Engineer: The surface this binder covers is largely helical, with leucines beside aspartates and a neighbouring patch of strands. It belongs to a bacterial RelE/ParE family toxin from a type II toxin-antitoxin system.

The target sequence is: MRRGVVSKSPQAQLDILDAALFIAEGDPLASDRFVDALTTTFDRLATFPLIGRARPELAPGLRSFPHRTYVIFYRPTPRGVHIVRVLHGARDLPPLLEDL

The starting antibody Fv is: VH: EVQLVESGGGLVQPGGSLRLSCATSGYSSSYYLIHWVRQAPGKGLEWVASIVMYNSETNYNQRFKGRFTISLDKSKRTAYLQMNSLRAEDTAVYYCASHRRYVLGYWGQGTLVTVSS VL: DIQMTQSPSSLSASVGDRVTITCRASQSLNDFGDNFLHWYQQKPGKAPKVLISYASRLQSGVPSRFSGSGSGTDFTLTISSLQPEDFATYYCQHNMYWSLTFGQGTKVEIK

Computed backbone of the complex, before any changes:
């Protein structure tokens, strides 16, 4: 068994697009390198799903893992990981289902 | 600027096949999504399928899975919609669309597919 | 899949009228505090144009008479004073989970 399966929410797909286009405004080659490196990090998470920090305060089963200035939010699955969001690290995170 | 151009529409008989093309330009990154959205005459918008240019990951409206296949040619930055076993109900204008940020902000002009005997 | 229901399917209104269109989702569209519901305008023979993102964020170049509100499952598009160029069909759209779904549309016609 070589590696686990990576799946992505539609929101995570759009998060990656937004990050890639932002980086490409400064350097298009840096954008492609960012996506390549991010893909490698996803593969690592699929192989070792528990290396991220547990985030039960945000949602059940949710974990986070840093990638450069971004944070990957994901859930382990039986076959690997499901990528929930990819957000810039300076972004405030509202509580899921519990706004104050 | 991002541009999307559809082609390949036309008249086809029921049971026939047709392949639509969506040529894209103006994205500065390899990571973007191309969607097919159709609109039957006098009807609303209906999402058909999506593909990620970077890695060919696909997603389908289950209503079309099995009859319609989305694919791409990365070297041409072009997506395709292969439509098989066409029915009269498939008569529509077919748009390709792509995201500007988190909304479908880029649209082609549409290509008409008419399924009629 | 998340079902989307727009109401009404059509309406007739005069220039200057306040128009309200609703969109209801079969499941919550809120994720991480964002409502993944967007509003589009389409004129005959043209591709749709985005008006409102994330339920309430007015897109650049869209007149301030357009506004969006709501959260979770119930959303509203309001045109505070209808103008001649606003006679069009309006769609809500979500991109939650694995699908993109449009509402069936609301046609706004001149009275």
């Amino acid at each position: 068994m070589r590696r686990g399966v990576v799946s992505k929410s539609p929101q995570a797909q759009l998060d990656i697009l937004d990050a890639a286009l932002f980086i490409a405004e400064g350097d298009p080659l840096a954008s492609d390198r960012f996506v390549d490196a991010l893909t490698t990090t996803f593969d690592r998470l699929a192989t070792f799903p528990l290396i991220g920090r547990a985030r039960p305060e945000l949602a059940p089963g949710l974990r986070s893992f840093p990638h450069r200035t971004y944070v990957i939010f994901y859930r382990p699955t039986p076959r690997g990981v499901h990528i929930v969001r990819v957000l810039h690290g300076a972004r405030d995170l509202p509580p899921l289902l519990e706004d104050l | 600027e991002v541009q999307l151009v559809e082609s390949g529409g036309g008249l086809v008989q029921p049971g026939g096949s047709l392949r639509l093309s969506c040529a894209t330009s103006g994205y500065s990154s390899s990571y973007y999504l191309i969607h097919w959205v159709r609109q039957a005459p006098g009807k609303g918008l209906e999402w058909v399928a999506s593909i990620v240019m970077y890695n060919s990951e696909t997603n389908y409206n289950q209503r079309f899975k099995g009859r319609f296949t989305i694919s791409l040619d990365k070297s041409k930055r072009t997506a395709y919609l292969q439509m098989n076993s066409l029915r009269a109900e498939d008569t529509a204008v077919y748009y390709c669309a792509s995201h500007r940020r988190y909304v479908l902000g880029y649209w082609g002009q549409g290509t008409l597919v008419t399924v009629s005997s | 899949d998340i079902q989307m229901t727009q109401s009404p399917s059509s309406l007739s209104a005069s220039v200057g009228d306040r128009v309200t269109i609703t969109c209801r989702a079969s499941q919550s569209l809120n994720d991480f505090g964002d409502n993944f519901l967007h509003w589009y305008q389409q004129k005959p023979g043209k591709a749709p144009k985005v008006l409102i993102s994330y339920a309430s964020r007015l897109q650049s170049g869209v007149p301030s008479r357009f506004s969006g509100s709501g959260s979770g499952t119930d959303f509203t598009l309001t045109i505070s004073s209808l103008q001649p160029e606003d006679f069009a069909t309006y769609y809500c759209q979500h991109n939650m989970y694995w699908s993109l779904t449009f509402g069936q549309g609301t046609k706004v016609e001149i009275k």

Analyst: Any binding effect I describe comes from predicted structures, and none from an experiment. Binder residues carry HC or LC for heavy or light chain, and the rest are the target's. Numbering runs sequentially along each chain. Each step modifies the best design so far, the template.

Engineer: HC Arg101 forms a salt bridge with Asp18. What does HC R101H do?

Analyst: It is expected to reduce affinity sharply, leaving no reliable binding orientation. Histidine is shorter and mostly neutral, so it probably cannot sustain the bridge.

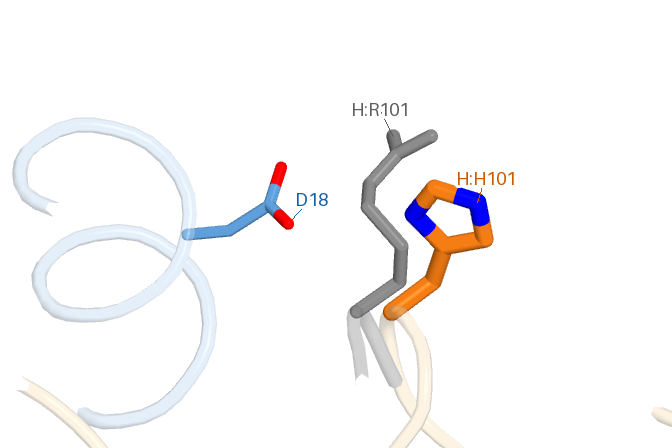
HC R101H is shown near Asp18, with the old side chain gray, the new one orange and target residues blue. Throughout, dashed lines are the polar contacts of just the one model drawn; only those that persist from model to model count as bonds in the text.

Engineer: And HC R101H + LC F32G? LC Phe32 rests against Phe73, Arg85 and Leu87.

Analyst: This is expected to be a far weaker binder, with uncertain placement. Since the histidine is damaging alone, glycine's effect cannot be separated.

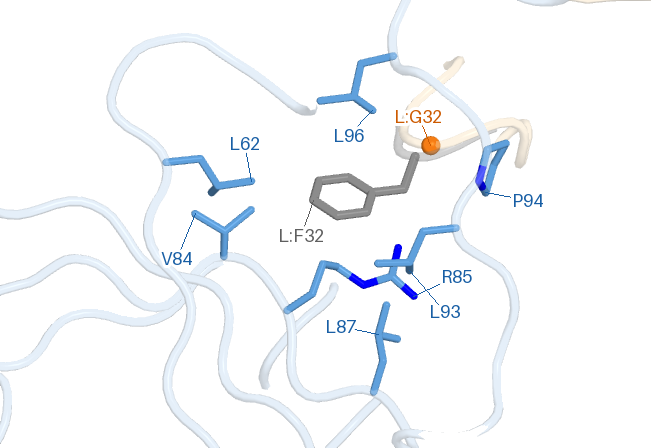
LC F32G is overlaid on the template's pose near Leu62, Arg85 and Leu87.

Engineer: In HC S28T + HC Y102E, the serine grazes Leu21 and Ala24, while the tyrosine lies against Leu14 and Asp18 and hydrogen-bonds to Asp15. What follows?

Analyst: The pair is expected to reduce affinity greatly, and no dependable complex emerges. Repulsion between glutamate and the aspartates is plausible, though the threonine may contribute.

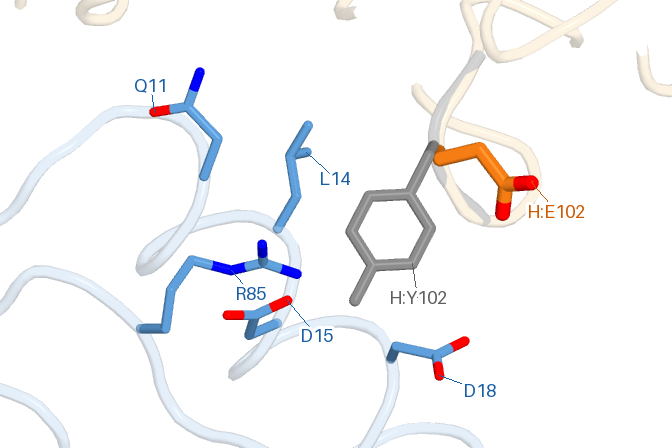
HC Y102E is overlaid on the template's pose beside Leu14, Asp15 and Asp18.

Engineer: HC Tyr31 hydrogen-bonds to Gln13 and contacts Ile16, Leu17 and Val35. How about HC Y31L?

Analyst: A much weaker binder is expected, without a settled position. Hydrophobicity alone seems insufficient here, as leucine lacks tyrosine's reach, ring and hydroxyl.

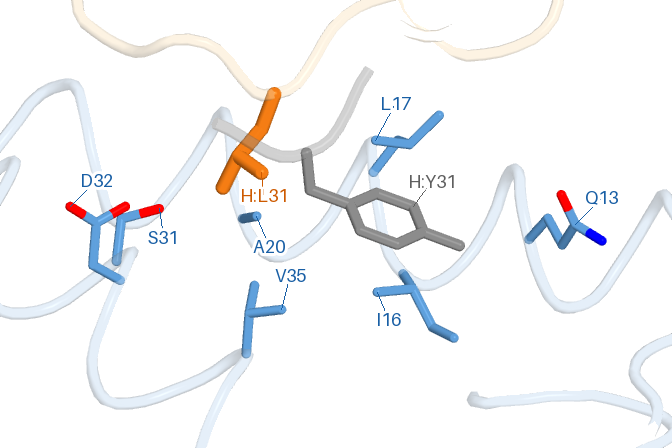
HC Y31L appears among Gln13, Ile16, Leu17 and Val35.

Engineer: Take HC Y54G + HC E57F + LC N95Y + LC Y97F. HC Tyr54 touches Val35 and hydrogen-bonds to Asp36, and HC Glu57 pairs with Lys8 and Gln13. LC Asn95 has a backbone hydrogen bond with Gln11, while LC Tyr97 skims Pro10 and Gln11.

Analyst: Together they are expected to reduce affinity severely, and the docking becomes uncertain. Removing a salt bridge while adding bulky rings could explain it, but no replacement is isolated.

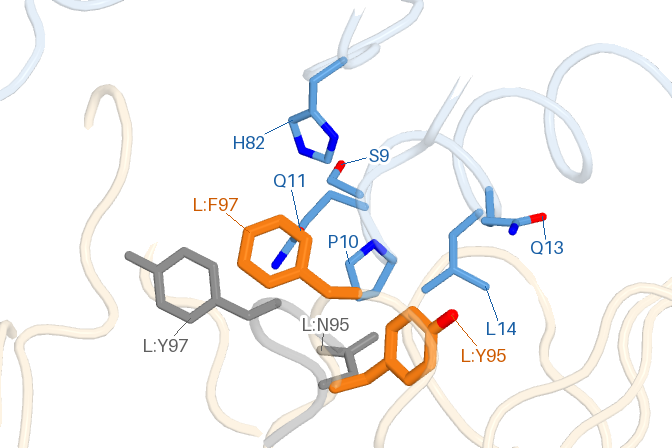
LC N95Y + LC Y97F is overlaid on the template's pose near Pro10 and Gln11.

Engineer: HC Leu33 only brushes Gln13 and Leu17. What happens with HC L33I?

Analyst: It is expected to enhance affinity, and becomes the template. Isoleucine sits against Leu17, perhaps because branching nearer the backbone fills that space better. The salt bridge from LC Asp34 to Arg91 disappears, so it seems dispensable.

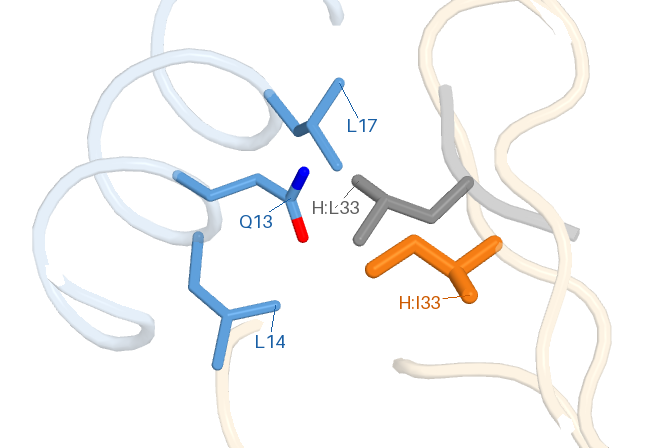
HC L33I is drawn with Gln13, Leu14 and Leu17.

Engineer: Consider HC S28A + HC S29T + HC Y31G + LC Y97W. In this template, HC Ser28 hydrogen-bonds to Leu21's backbone, while HC Tyr31 covers Leu17, Ala20, Leu21 and Val35 and hydrogen-bonds to Asp32. HC Ser29 grazes Leu21 and Ala24, and LC Tyr97 grazes Pro10.

Analyst: That is expected to be a far weaker binder, with no trustworthy arrangement. Losing the HC Tyr31 side chain is a likely contributor, given the earlier leucine result.

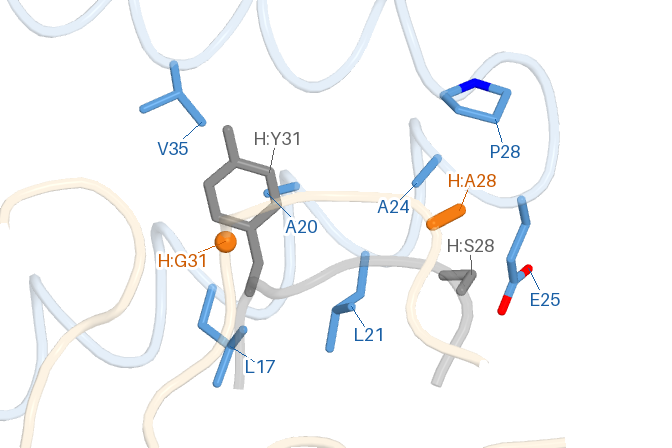
HC S28A + HC Y31G is shown with Leu17, Leu21, Ala24 and Val35.

Engineer: What of HC V52I + HC Y102F? The valine just reaches Gln13, and the tyrosine contacts Leu14 and hydrogen-bonds to Asp15.

Analyst: This step is expected to reduce affinity substantially. Isoleucine meets Leu17, and phenylalanine lies against Leu14, Asp15 and Asp18 without the hydrogen bond. Covering carboxylates without a polar partner may be costly. HC Tyr31 also loses Leu21 and HC His99 loses Leu14, although LC Asp34 regains Arg91.

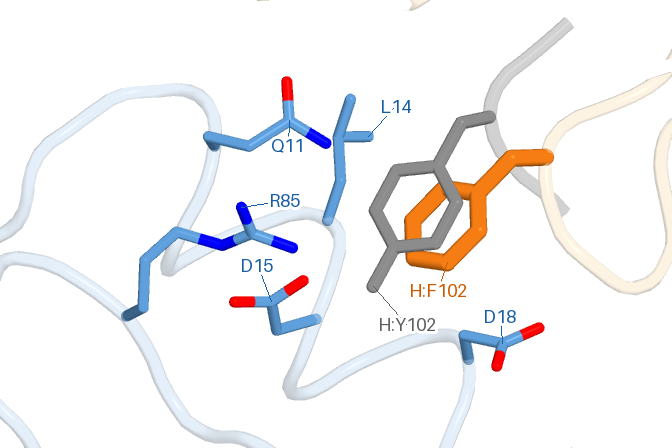
HC Y102F appears beside Leu14, Asp15 and Asp18.

Engineer: And HC S29N + HC I33L + LC N95Y + LC Y97F? The old residues respectively skim Leu21 and Ala24, contact Leu17, make a backbone hydrogen bond with Gln11, and brush Pro10.

Analyst: A much weaker binder is expected, and its placement is unresolved. This undoes the helpful isoleucine and repeats LC replacements from an earlier unfavorable combination, so either could matter.

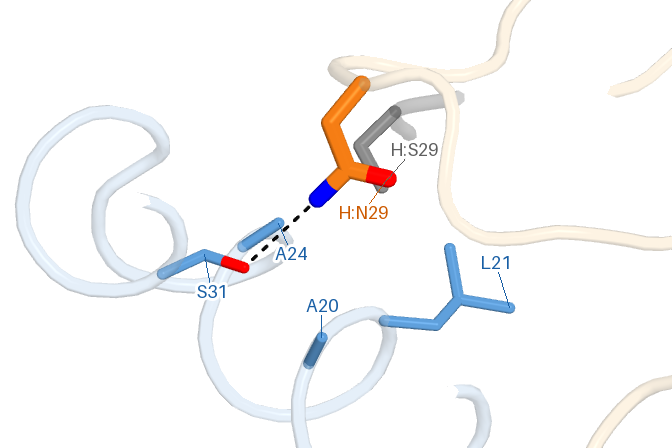
HC S29N is drawn near Ala20, Leu21 and Ala24.

Engineer: HC S29T + HC I33S + LC F32Y + LC F36L alters those same HC positions. LC Phe32 now nestles among Leu62, Phe73, Val84, Arg85 and Pro94, and LC Phe36 touches Gln11. What is predicted?

Analyst: The set is expected to reduce affinity heavily. Threonine meets Ala20 and Leu21 and leucine keeps Gln11, but serine makes no lasting contact. Tyrosine hydrogen-bonds to Arg75 and touches Val84 and Leu100, leaving Leu62 and Phe73. Lost hydrophobic burial may outweigh the new contacts.

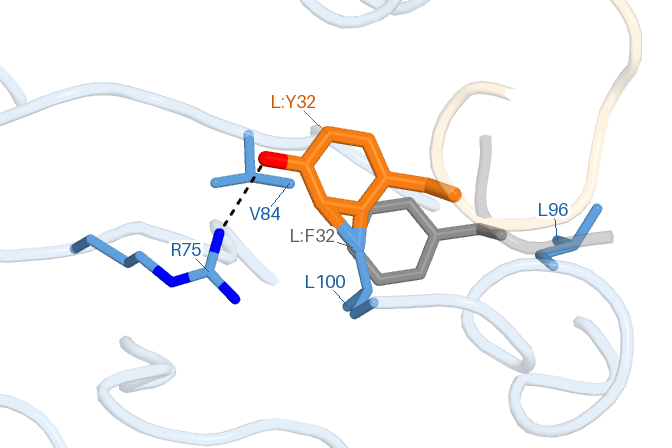
LC F32Y is shown near Arg75, Val84 and Leu100, with the template overlaid on the new pose.

Engineer: How does LC F32W + LC W98Y fare? Besides that phenylalanine, it replaces a tryptophan lying over Ser9, Pro10 and Gln13.

Analyst: It is expected to be a far weaker binder. LC Trp32 keeps most of the old contacts, while LC Tyr98 retains Pro10 and hydrogen-bonds to Lys8's backbone. Reduced coverage of Ser9 and Gln13 may matter, but the contacts hardly explain so large a drop.

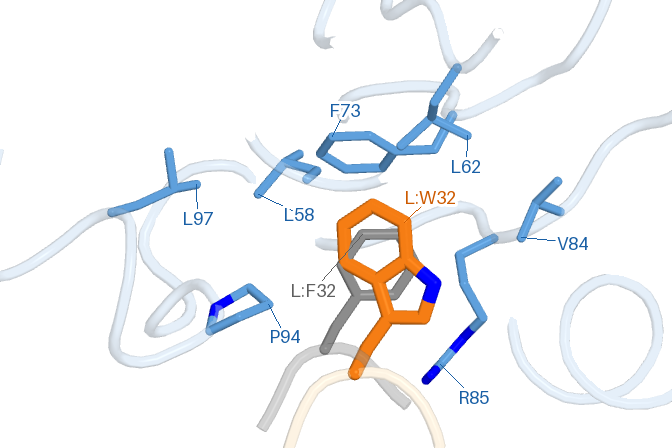
LC F32W appears among Leu62, Phe73, Val84 and Arg85.

Engineer: In HC H99Y + HC Y102K, both old residues touch Leu14, and the tyrosine hydrogen-bonds to Asp15. What results?

Analyst: The pair is expected to enhance affinity, and is carried forward. Both keep Leu14, and lysine contacts Asp18 and forms a salt bridge with Asp15. HC Tyr31 also gains Ser31. Attraction to the aspartates may outweigh repulsion from nearby Arg85, though either replacement could contribute.

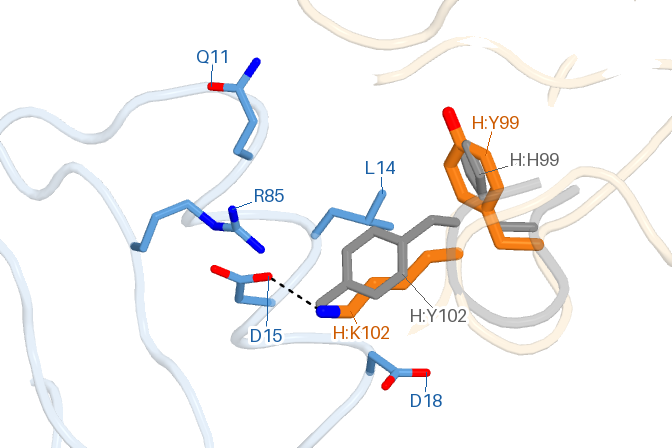
HC H99Y + HC Y102K is drawn with Leu14, Asp15, Asp18 and Arg85.

Engineer: What about HC R101Y + LC F36L, where arginine bridges to Asp18 and phenylalanine rests on Gln11?

Analyst: It is expected to reduce affinity markedly. Leucine retains Gln11, but tyrosine scarcely reaches Asp18, and LC Met96 loses its backbone hydrogen bond with Gln11. As with histidine at HC 101, the missing charge is a likely cause.

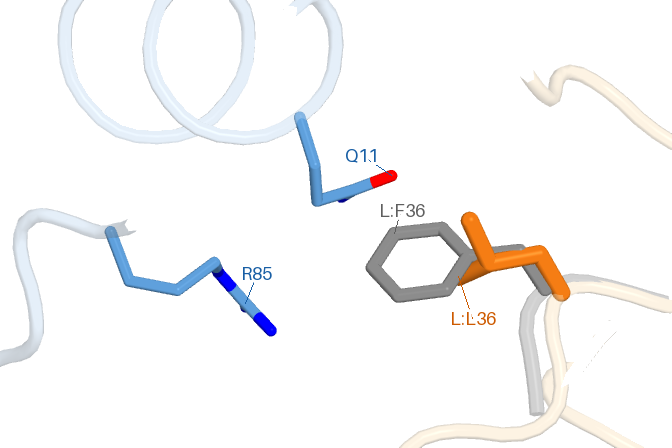
LC F36L is shown beside Gln11 and Arg85.

Engineer: HC Tyr31 now spans Leu17, Ala20, Leu21, Ser31 and Val35, and hydrogen-bonds to Asp32. What does HC Y31N give?

Analyst: A weaker binder is expected. Asparagine keeps Leu17, Ala20 and Leu21, but seems too short to reach Ser31, Asp32 and Val35.

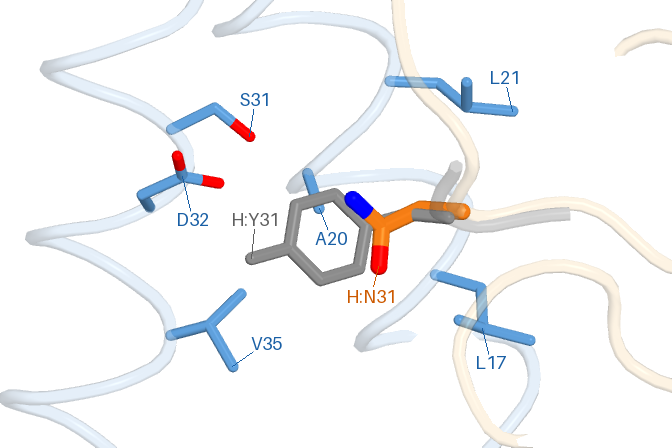
HC Y31N appears with Leu17, Leu21, Asp32 and Val35.

Engineer: HC Y31F + HC K102A replaces that tyrosine and the lysine paired with Asp15. What then?

Analyst: This is expected to reduce affinity steeply, with no well-defined complex. Neither the hydroxyl for Asp32 nor the charge for Asp15 remains, and both losses may count.

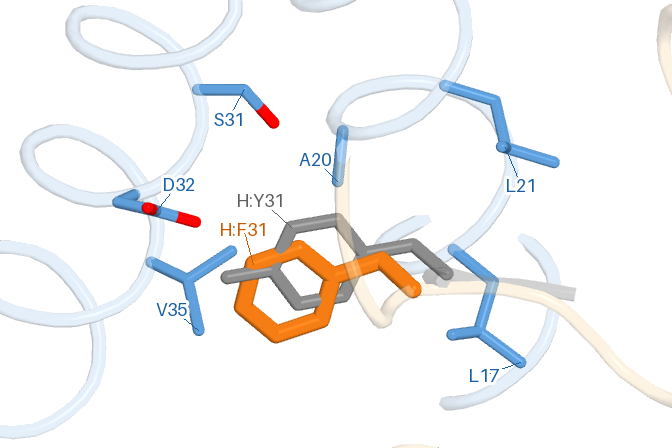
HC Y31F is drawn near Leu17, Ser31, Asp32 and Val35.

Engineer: Take HC S29A + HC Y31R + HC R101H + LC F32I. Serine skims Leu21 and Ala24, tyrosine reaches from Leu17 to Asp32, arginine pairs with Asp18, and phenylalanine contacts Leu62, Phe73, Arg85 and Leu87.

Analyst: It is expected to be a much weaker binder, and cannot be placed reliably. The histidine is already unfavorable alone, and arginine probably suits the leucine-rich surface poorly.

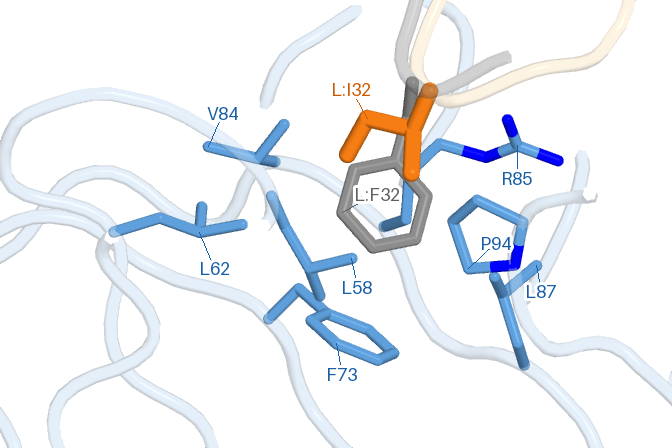
LC F32I is shown among Leu62, Phe73, Arg85 and Leu87.

Engineer: And HC K102N alone? The lysine lies along Leu14 and Asp18 and bridges to Asp15, close to Arg85.

Analyst: That is expected to reduce affinity greatly. Asparagine merely grazes Leu14 and Asp18, while LC Met96 loses its bond with Gln11 and LC Trp98 loses Ser9. A polar group that reaches Asp15, as tyrosine and lysine provide, appears more valuable than relieving repulsion from Arg85.

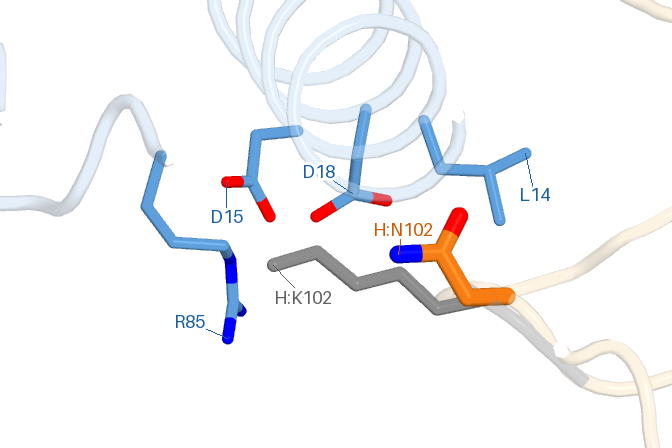
HC K102N appears beside Leu14, Asp15, Asp18 and Arg85.

Engineer: Consider HC Y54F + HC Y99N + LC M96E + LC S99P. HC Tyr54 touches Leu17, HC Tyr99 touches Leu14, LC Met96 has that backbone bond with Gln11, and LC Ser99 makes no consistent contact.

Analyst: This is expected to be a stronger binder, and becomes the template. Phenylalanine contacts Leu17 and Val35, asparagine keeps Leu14, glutamate brushes Ser9, Pro10 and Gln11, and proline has no regular partner. Salt bridges form from HC Glu57 to Lys8 and HC Lys102 to Asp18, and HC Ile33 gains Gln13, though its loop loses some contact with Leu21, Ala24 and Ser31. A small reseating may improve charge pairing, but no single replacement can be credited.

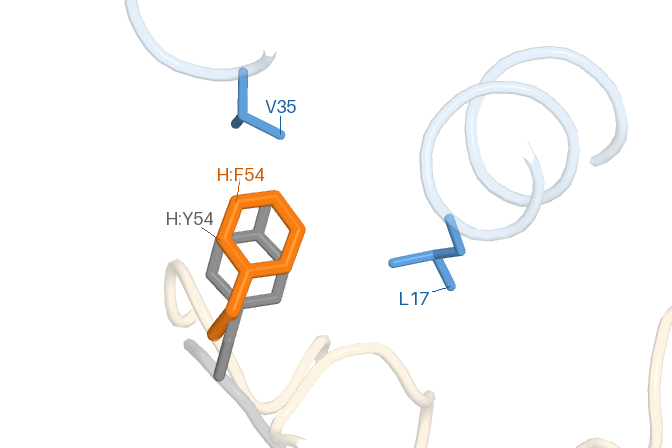
HC Y54F is drawn with Leu17 and Val35.

Engineer: Which design is best overall?

Analyst: That last template, which is expected to be a far stronger binder than the start. It carries HC I33 in place of leucine, with HC Y54F + HC H99N + HC Y102K + LC M96E + LC S99P.

Its sequence is: VH: EVQLVESGGGLVQPGGSLRLSCATSGYSSSYYIIHWVRQAPGKGLEWVASIVMFNSETNYNQRFKGRFTISLDKSKRTAYLQMNSLRAEDTAVYYCASNRRKVLGYWGQGTLVTVSS VL: DIQMTQSPSSLSASVGDRVTITCRASQSLNDFGDNFLHWYQQKPGKAPKVLISYASRLQSGVPSRFSGSGSGTDFTLTISSLQPEDFATYYCQHNEYWPLTFGQGTKVEIK

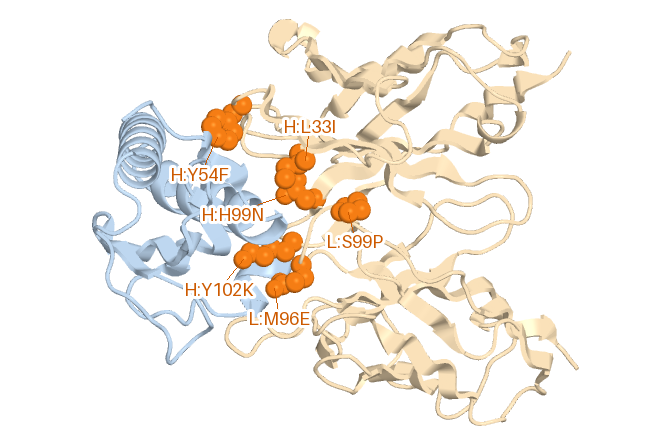
The whole final complex shows the target in pale blue, the binder in pale orange and side chains differing from the start as orange spheres.

Engineer: What does this target want from a binder?

Analyst: The predictions favor long, positive side chains facing Asp15 and Asp18, namely HC Arg101 and HC Lys102. Around Leu17 and Val35 they favor HC Tyr31, whose ring covers the hydrophobic surface while its hydroxyl reaches Asp32, with HC Ile33 against Leu17. Single replacements support each of those choices.

With less direct support, they favor HC Phe54 by Val35, acidic HC Glu57 opposite Lys8, LC Phe32 in the patch around Phe73, LC Trp98 over Pro10, and LC Phe36 and LC Asn95 beside Gln11. They argue against shortening HC 31, neutralizing HC 101, or putting a short or acidic residue at HC 102.